# Replacements in a minibinder against an Asp23/Gls24 family protein

Our target is a bacterial Asp23/Gls24 family envelope stress response protein.

Target sequence: MTIERNNNKGNVSITMDAIASIAGNAATECYGVVGLVPKTGFRATVAELLRIENYKKGVFARETKSGVEVEMYLLVAYGLKITEVVSEVQKKVKYVLEKTLDIKFKSINVFVKGIKIL

Starting binder: DDPDEGINRVVVDLDVHVADAPSAEAALRFHRALRDYLRDERRDFAKQPNIRVEIILRLISRDGAVLRQFHAIYDRNEGTESLN

In silico complex, binder last:
Amino acid sequence: MTIERNNNKGNVSITMDAIASIAGNAATECYGVVGLVPKTGFRATVAELLRIENYKKGVFARETKSGVEVEMYLLVAYGLKITEVVSEVQKKVKYVLEKTLDIKFKSINVFVKGIKIL
Amino acid sequence: DDPDEGINRVVVDLDVHVADAPSAEAALRFHRALRDYLRDERRDFAKQPNIRVEIILRLISRDGAVLRQFHAIYDRNEGTESLN
């Protein structure tokens, strides 16, 4: 974990893909998060899942007039309070991104697409 | 202005696939249990006024038909629910 700083005024170019990757890493570290899933269809055949890097694209970031909007698609472990798990994800993602990058958020939206018994 | 600025969404969007169609009563009891489970956490979220919670639950038959659907939205203004 590193805070980017310059003693002089400098420019840091941050892509939406970088934001999504950082957010995804932060989310998968949260207790109760089984993993990230695709926004559409979780039922691809095993062969499709094996050849598709899209299974790792359960997080999207876009810039808006009001700031960055992050969307996340998760599986949550059975037996936990879903809203508690999600709240921790939202807090962790916000903390990591604000600490690492100086960005303004519009919102961090979490979609629970399934509950998995471990 | 964006009226959704600063409002985080939590969407529970579940498809439950069943081998046999449950009775209407069984489906409703499951739906109520999930709703009641999330309602308690809604009180704790009241300390965080910038959250909207949506619950979408679909029971899906073996052939892909939606047997039942529940959709509730809980925010500061009002809650809404529907059951198909």

Every structure here is computed, and every verdict on binding comes from those predicted interfaces rather than from measurement.

## R to Q at position 9, D to E at position 13

We begin in the binder's first strand. R9 lies against target N109 and makes backbone hydrogen bonds to Q90, N109 and V110, while D13 forms a salt bridge with target K113. Versus the baseline, our starting design, this mutant is predicted to bind equally well. The bond to Q90 goes, but strand pairing and the salt bridge survive, which probably explains the tolerance. We keep neither replacement.

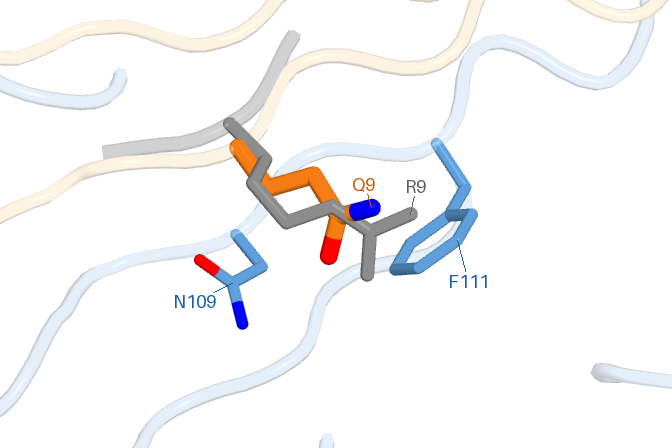
R to Q at position 9 near target N109 and F111, with the old side chain gray, the new one orange and target residues blue. Only one of the repeated predictions is pictured each time, with dashes for its possible hydrogen bonds; the text goes by what most predictions agree on, which may be fewer bonds.

## V to Q at position 11, F to Y at position 45

Binder V11 pairs with the backbone of target V110 and V112 and leans on F111. F45, in the binder's first helix, rests on target T83. Note that predicted binding goes down. The mutant has no reliable placement, so we cannot read its contacts. Both replacements add polarity, and either might spoil nonpolar packing.

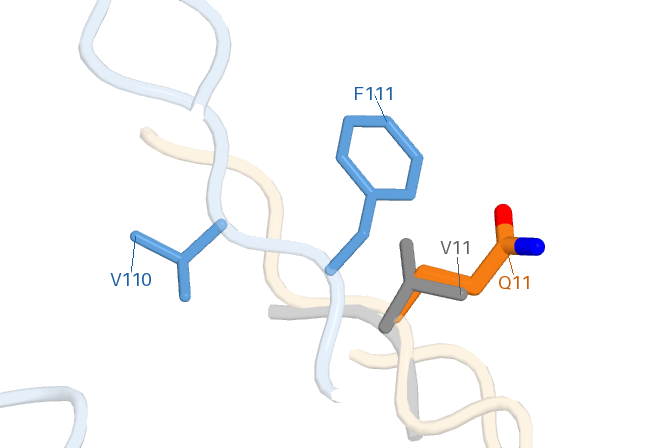
V to Q at position 11, beside target V110 and F111.

## L to F at position 38

L38, in the same binder helix, has no consistent contact with the target. Where it becomes F, predicted affinity is preserved. The ring reaches target I82, but apparently adds too little to matter, so L38 stays.

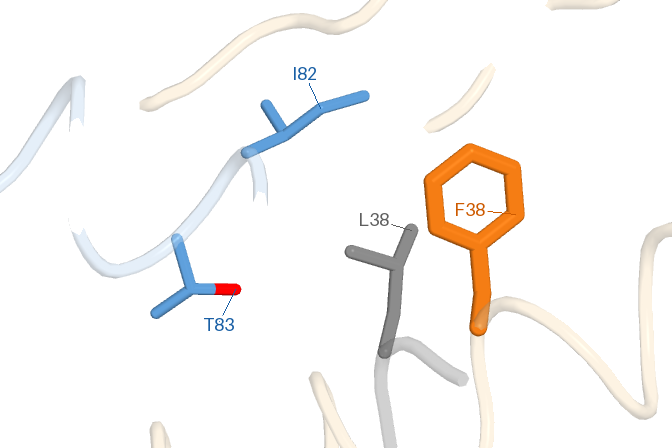
L to F at position 38, with target I82 and T83.

## D to Q at position 2, V to F at position 10

D2, in the binder's opening loop, touches target S66 and forms a salt bridge with K106. The strand residue V10 sits against target V86. Versus the baseline, the pair is predicted to bind far worse, and its position on the target is uncertain. The lost charge could be responsible, as could a ring crowding the target's helix.

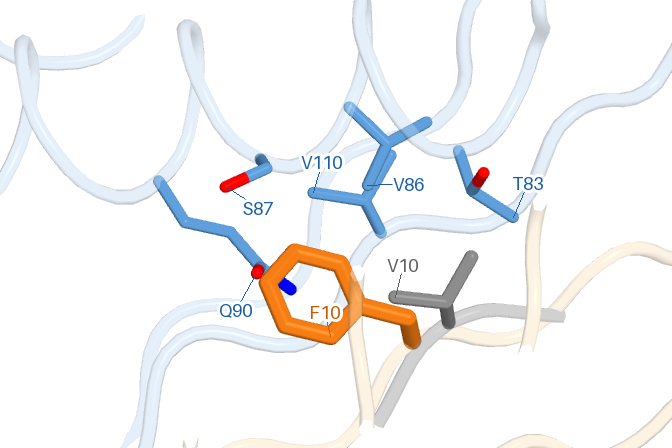
V to F at position 10, laid onto the earlier design's pose, among target T83, V86, S87, Q90 and V110.

## I to V at position 7

The binder's loop residue I7 only grazes target K106, S107 and N109. Here, computed binding stays put. Valine grazes the same residues, suggesting that the missing methyl group does little. We retain I7.

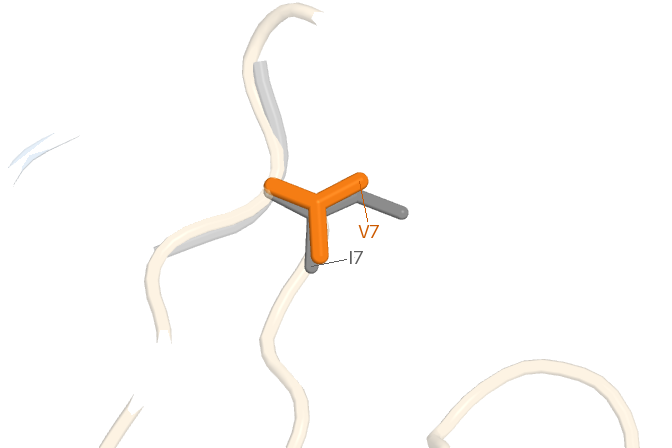
I to V at position 7, with no target residue close enough to draw.

## L to H at position 38

We return to binder L38, which lacks a steady partner on the target. Where histidine goes in, modelled affinity is preserved. It just brushes target I82. With both F and H tolerated, this position seems undemanding, and the baseline stands.

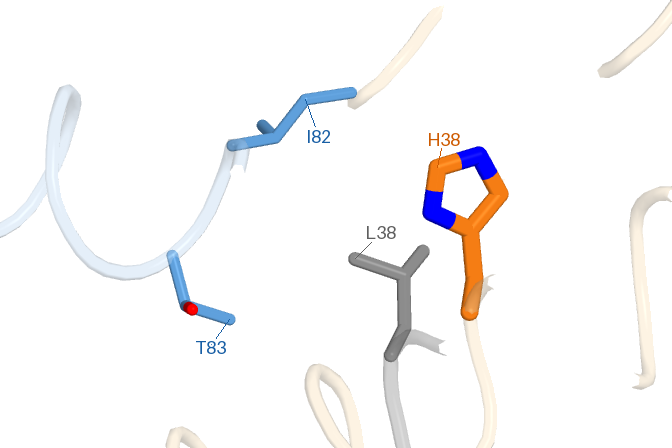
L to H at position 38, with target I82 and T83.

## E to L at position 5, D to T at position 13

Binder E5, in the opening loop, touches target S66 and pairs with the charge of K104, much as D13 does with target K113. Versus the baseline, this mutant is expected to bind far worse. No dependable complex emerges. Both replacements remove an acid facing a lysine, a plausible cause, though we cannot divide the blame.

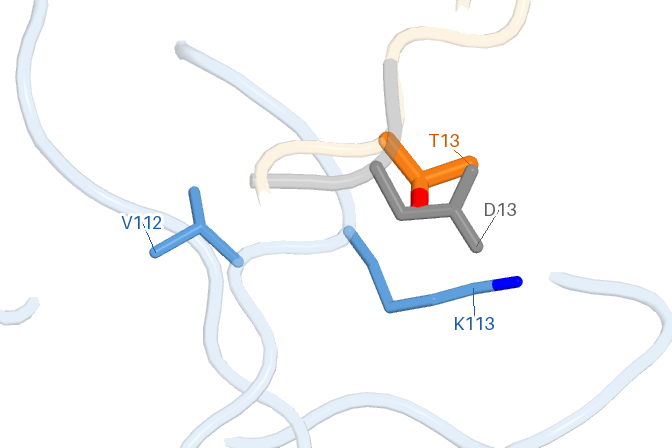
D to T at position 13, beside target V112 and K113.

## I to V at position 7, V to P at position 10

Binder I7 skims the target, while V10 meets target V86 from the middle of the pairing strand. Note that predicted binding goes down, with no trustworthy placement. Since valine at position 7 is neutral alone, proline is the likely cause: it lacks a backbone NH and tends to distort strands.

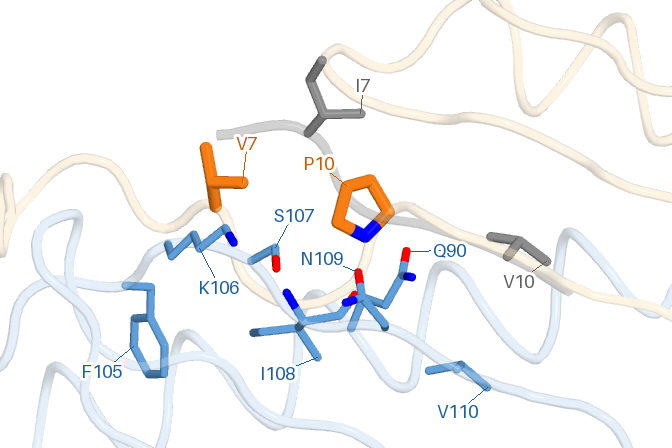
V to P at position 10 and I to V at position 7, laid onto the earlier design's pose, near target Q90 and F105 through V110.

## V to T at position 12

V12, in the binder's first strand, nestles against target I82. Where it becomes T, predicted affinity slips, and the docking becomes uncertain. Threonine has nearly valine's shape but trades a methyl for a hydroxyl, so we can infer that this spot prefers a nonpolar group.

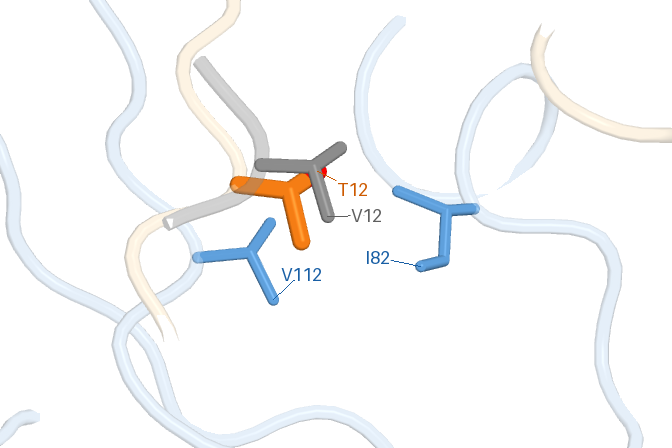
V to T at position 12, with target I82 and V112.

## I to L at position 7, H to P at position 17

Binder I7 is peripheral, whereas H17, farther along in the first strand, lies against target R43 and hydrogen bonds to it. Versus the baseline, this mutant is predicted to bind far better, and we carry both replacements forward.

L7 remains peripheral, and P17 has no lasting target contact. Elsewhere, binder V12 shifts from target I82 to V112, binder L14 gains target K113, and binder L34 reaches target I115, while a few other contacts lapse. The binder may be seating differently, but the contacts at the replaced positions do not explain the gain.

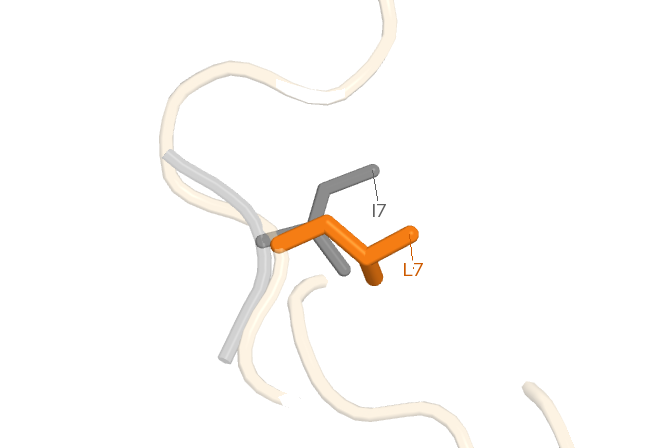
I to L at position 7, with no target residue near enough to show.

## N to Y at position 8, V to F at position 11

In the binder's strand, N8 touches target Q90 and I108 and hydrogen bonds to the I108 backbone. V11 leans on target F111. Note the outcome: computed binding goes down sharply, and the mutant finds no convincing position. Either ring may be too bulky, and tyrosine probably cannot reproduce asparagine's hydrogen bond.

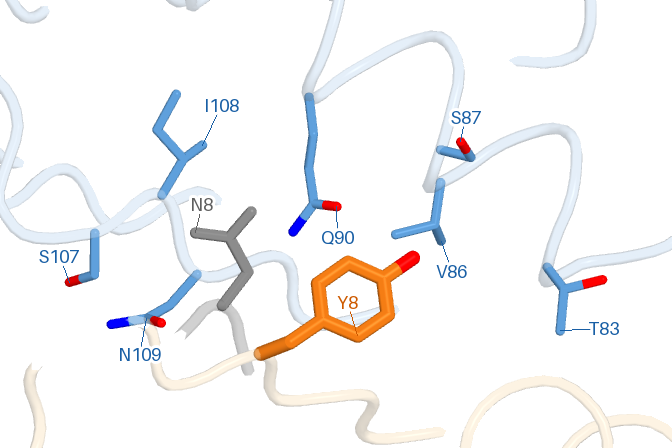
N to Y at position 8, near target V86, S87, Q90 and I108.

## V to A at position 12, L to V at position 14

Binder V12 now rests on target V112, and its strand neighbor L14 spans target V112, K113, G114 and I115. Where both are replaced, predicted affinity falls steeply, leaving the arrangement unresolved. Shortening these side chains plausibly leaves a hydrophobic patch underfilled.

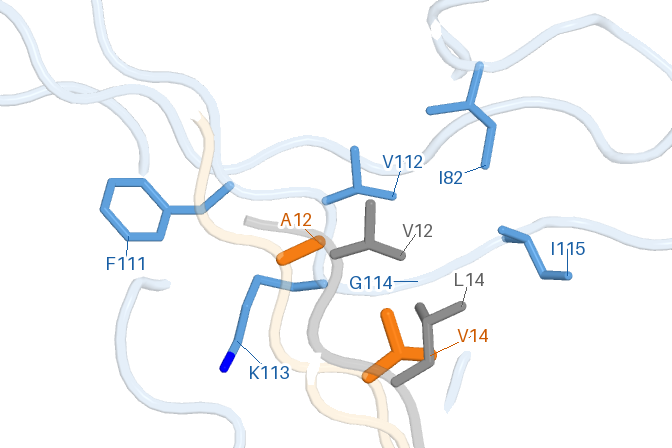
V to A at position 12 and L to V at position 14, laid onto the earlier design's pose, near target I82 and F111 through I115.

## F to N at position 45, I to S at position 51

Binder F45 covers target T83, and I51, in the binder's second strand, just reaches target Q90. Versus the baseline, this mutant is modelled to bind far worse. The new residues keep the same partners, although binder Y37 loses target Y78. The contacts say little; smaller, polar side chains may bury less surface or weaken the binder's own packing.

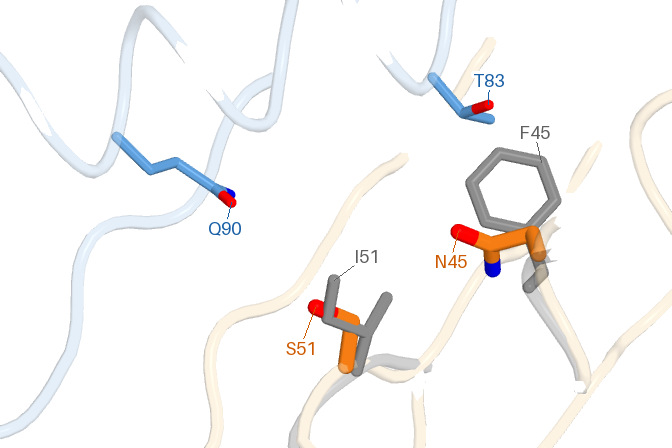
F to N at position 45 and I to S at position 51, with target T83 and Q90.

## R to F at position 42

R42, in the binder's first helix, makes no persistent target contact. With this replacement, predicted binding goes up, and F42 joins the baseline. The ring settles onto target I82 and T83, while binder Y37 gains a hydrogen bond to the I82 backbone and binder E41 lets go of I82. Covering this largely nonpolar patch probably helps, as might removing a positive charge near target K81.

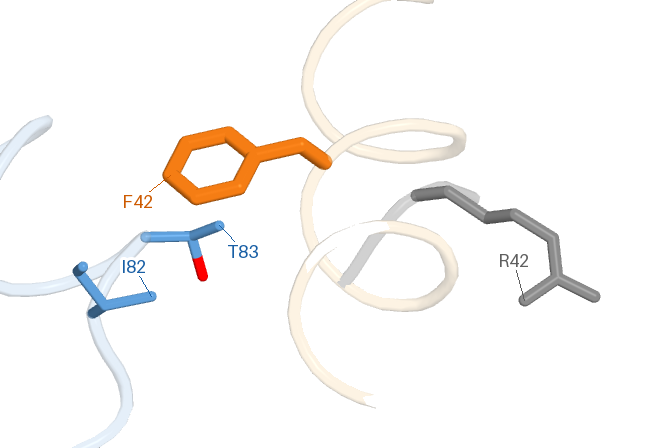
R to F at position 42, beside target I82 and T83.

## E to D at position 5, V to A at position 11

Binder E5 reaches target K104 through a salt bridge, and V11 lies against target F111. Where both are shortened, expected affinity slips. D5 hydrogen bonds to target S66 but loses the bridge. A11 keeps the strand pairing and still touches F111, presumably with less surface. Either change could account for the drop.

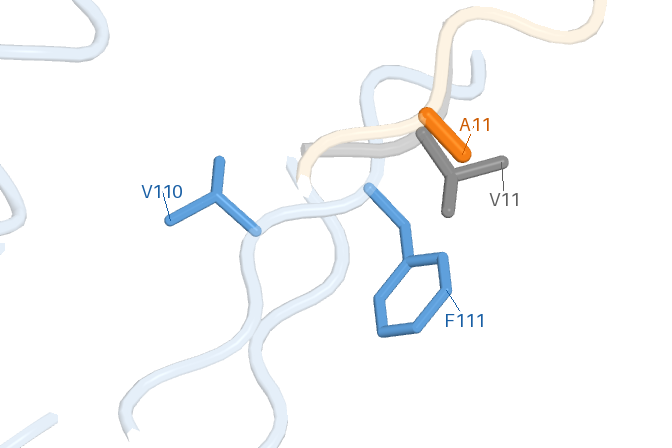
V to A at position 11, with target V110 and F111.

## R to I at position 9, I to Q at position 51

In this baseline, binder R9 lies along target N109 and forms a salt bridge with E71, while I51 skims target Q90. Versus the baseline, the mutant is predicted to bind better, so we adopt both replacements.

I9 gives up the bridge but keeps the backbone bonds, and its branched side chain should suit a strand. Q51 hydrogen bonds to target Q90, which binder N8 now touches too. Either replacement, or both, may supply the gain.

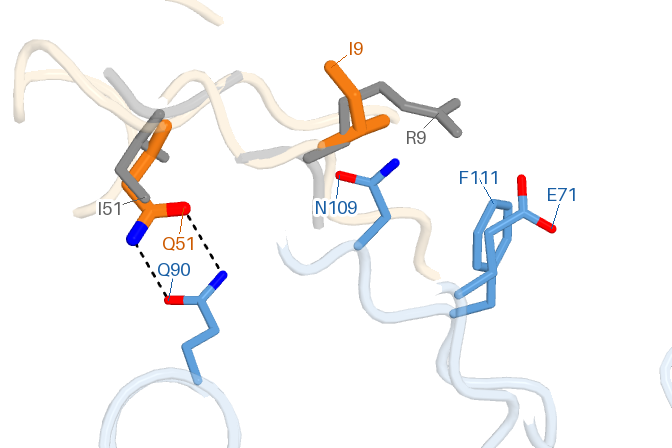
R to I at position 9 and I to Q at position 51, with target E71, Q90, N109 and F111.

## L to V at position 7

Binder L7 sits at the fringe of target K106, S107 and N109. Note that computed binding stays put, so we keep L7. Valine is just as peripheral. Having now matched both I and L, it hints that the earlier large gain owes more to P17.

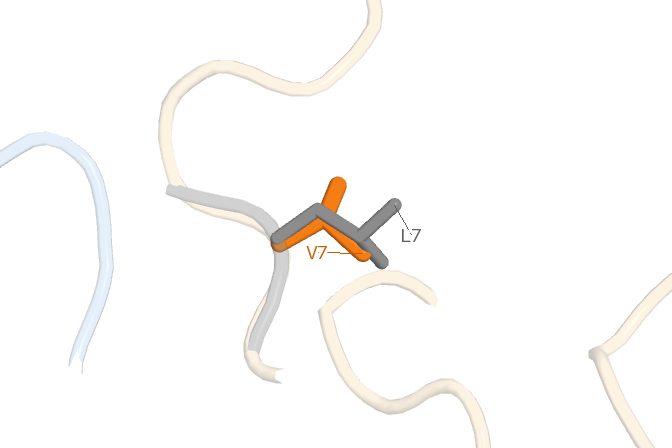
L to V at position 7, with no target residue within drawing range.

## I to T at position 9, Y to F at position 37

Binder I9 runs alongside target N109. The helix residue Y37 rests on target I82 and hydrogen bonds to the backbone of L80 and I82. Where these replacements are made, predicted affinity drops sharply. T9 keeps its contacts, while F37 touches target Y78 and I82 but loses the hydrogen bonds. Binder E41 also loses its bridge to target K81. The missing hydroxyl is the natural suspect, though it is not tested alone.

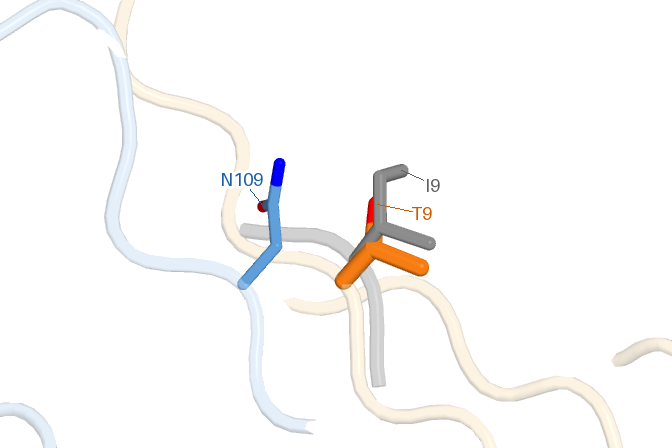
I to T at position 9, beside target N109.

## D to F at position 13, F to Y at position 45

Binder D13 forms its salt bridge with target K113, and F45 sits over target T83. Versus the baseline, this mutant is predicted to bind worse. F13 keeps its backbone pairing but loses K113, while Y45 stays on T83 and adds a hydrogen bond to target Q90. The lost bridge may outweigh that bond, although tyrosine could carry a cost of its own.

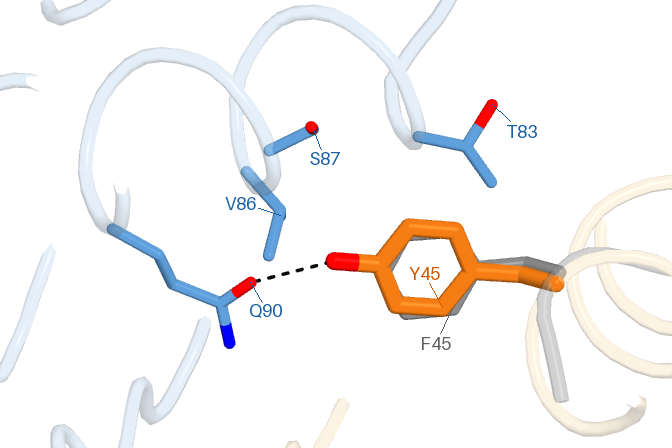
F to Y at position 45, with target T83, V86, S87 and Q90.

## What this target wants

Our best design carries L7, I9, P17, F42 and Q51. It is predicted to bind far better than the starting binder, with a confidently modelled interface.

Final binder: DDPDEGLNIVVVDLDVPVADAPSAEAALRFHRALRDYLRDEFRDFAKQPNQRVEIILRLISRDGAVLRQFHAIYDRNEGTESLN

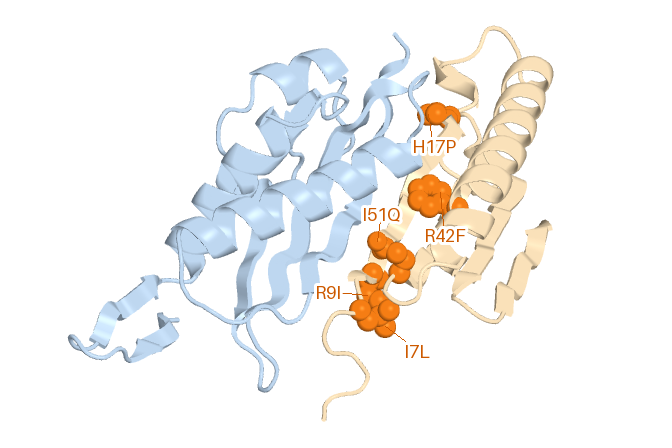
The whole final complex, with the target pale blue, the binder pale orange and side chains that differ from the start as orange spheres.

The predictions favor a binder strand, positions 8 to 14, running along target I108 to I115. They favor asparagine at 8, isoleucine at 9, valine at 10 to 12 and leucine at 14, with proline at 17 beyond the pairing. Acids at binder positions 5 and 13 meet target K104 and K113, and Q51 offers a polar partner to target Q90.

On the binder's helix, they favor aromatic rings at 42 and 45 over target I82 and T83, and tyrosine at 37 for the backbone of target L80 and I82. Binder positions 7 and 38 tolerate the replacements tried.

The predictions argue against proline within the pairing stretch, bulky rings at 8, 10 or 11, smaller or polar residues at 11 and 12, shortening L14, and removing the acids that face lysines. Most of those warnings come from paired replacements, so they are less certain than the single-replacement lessons at positions 12 and 42.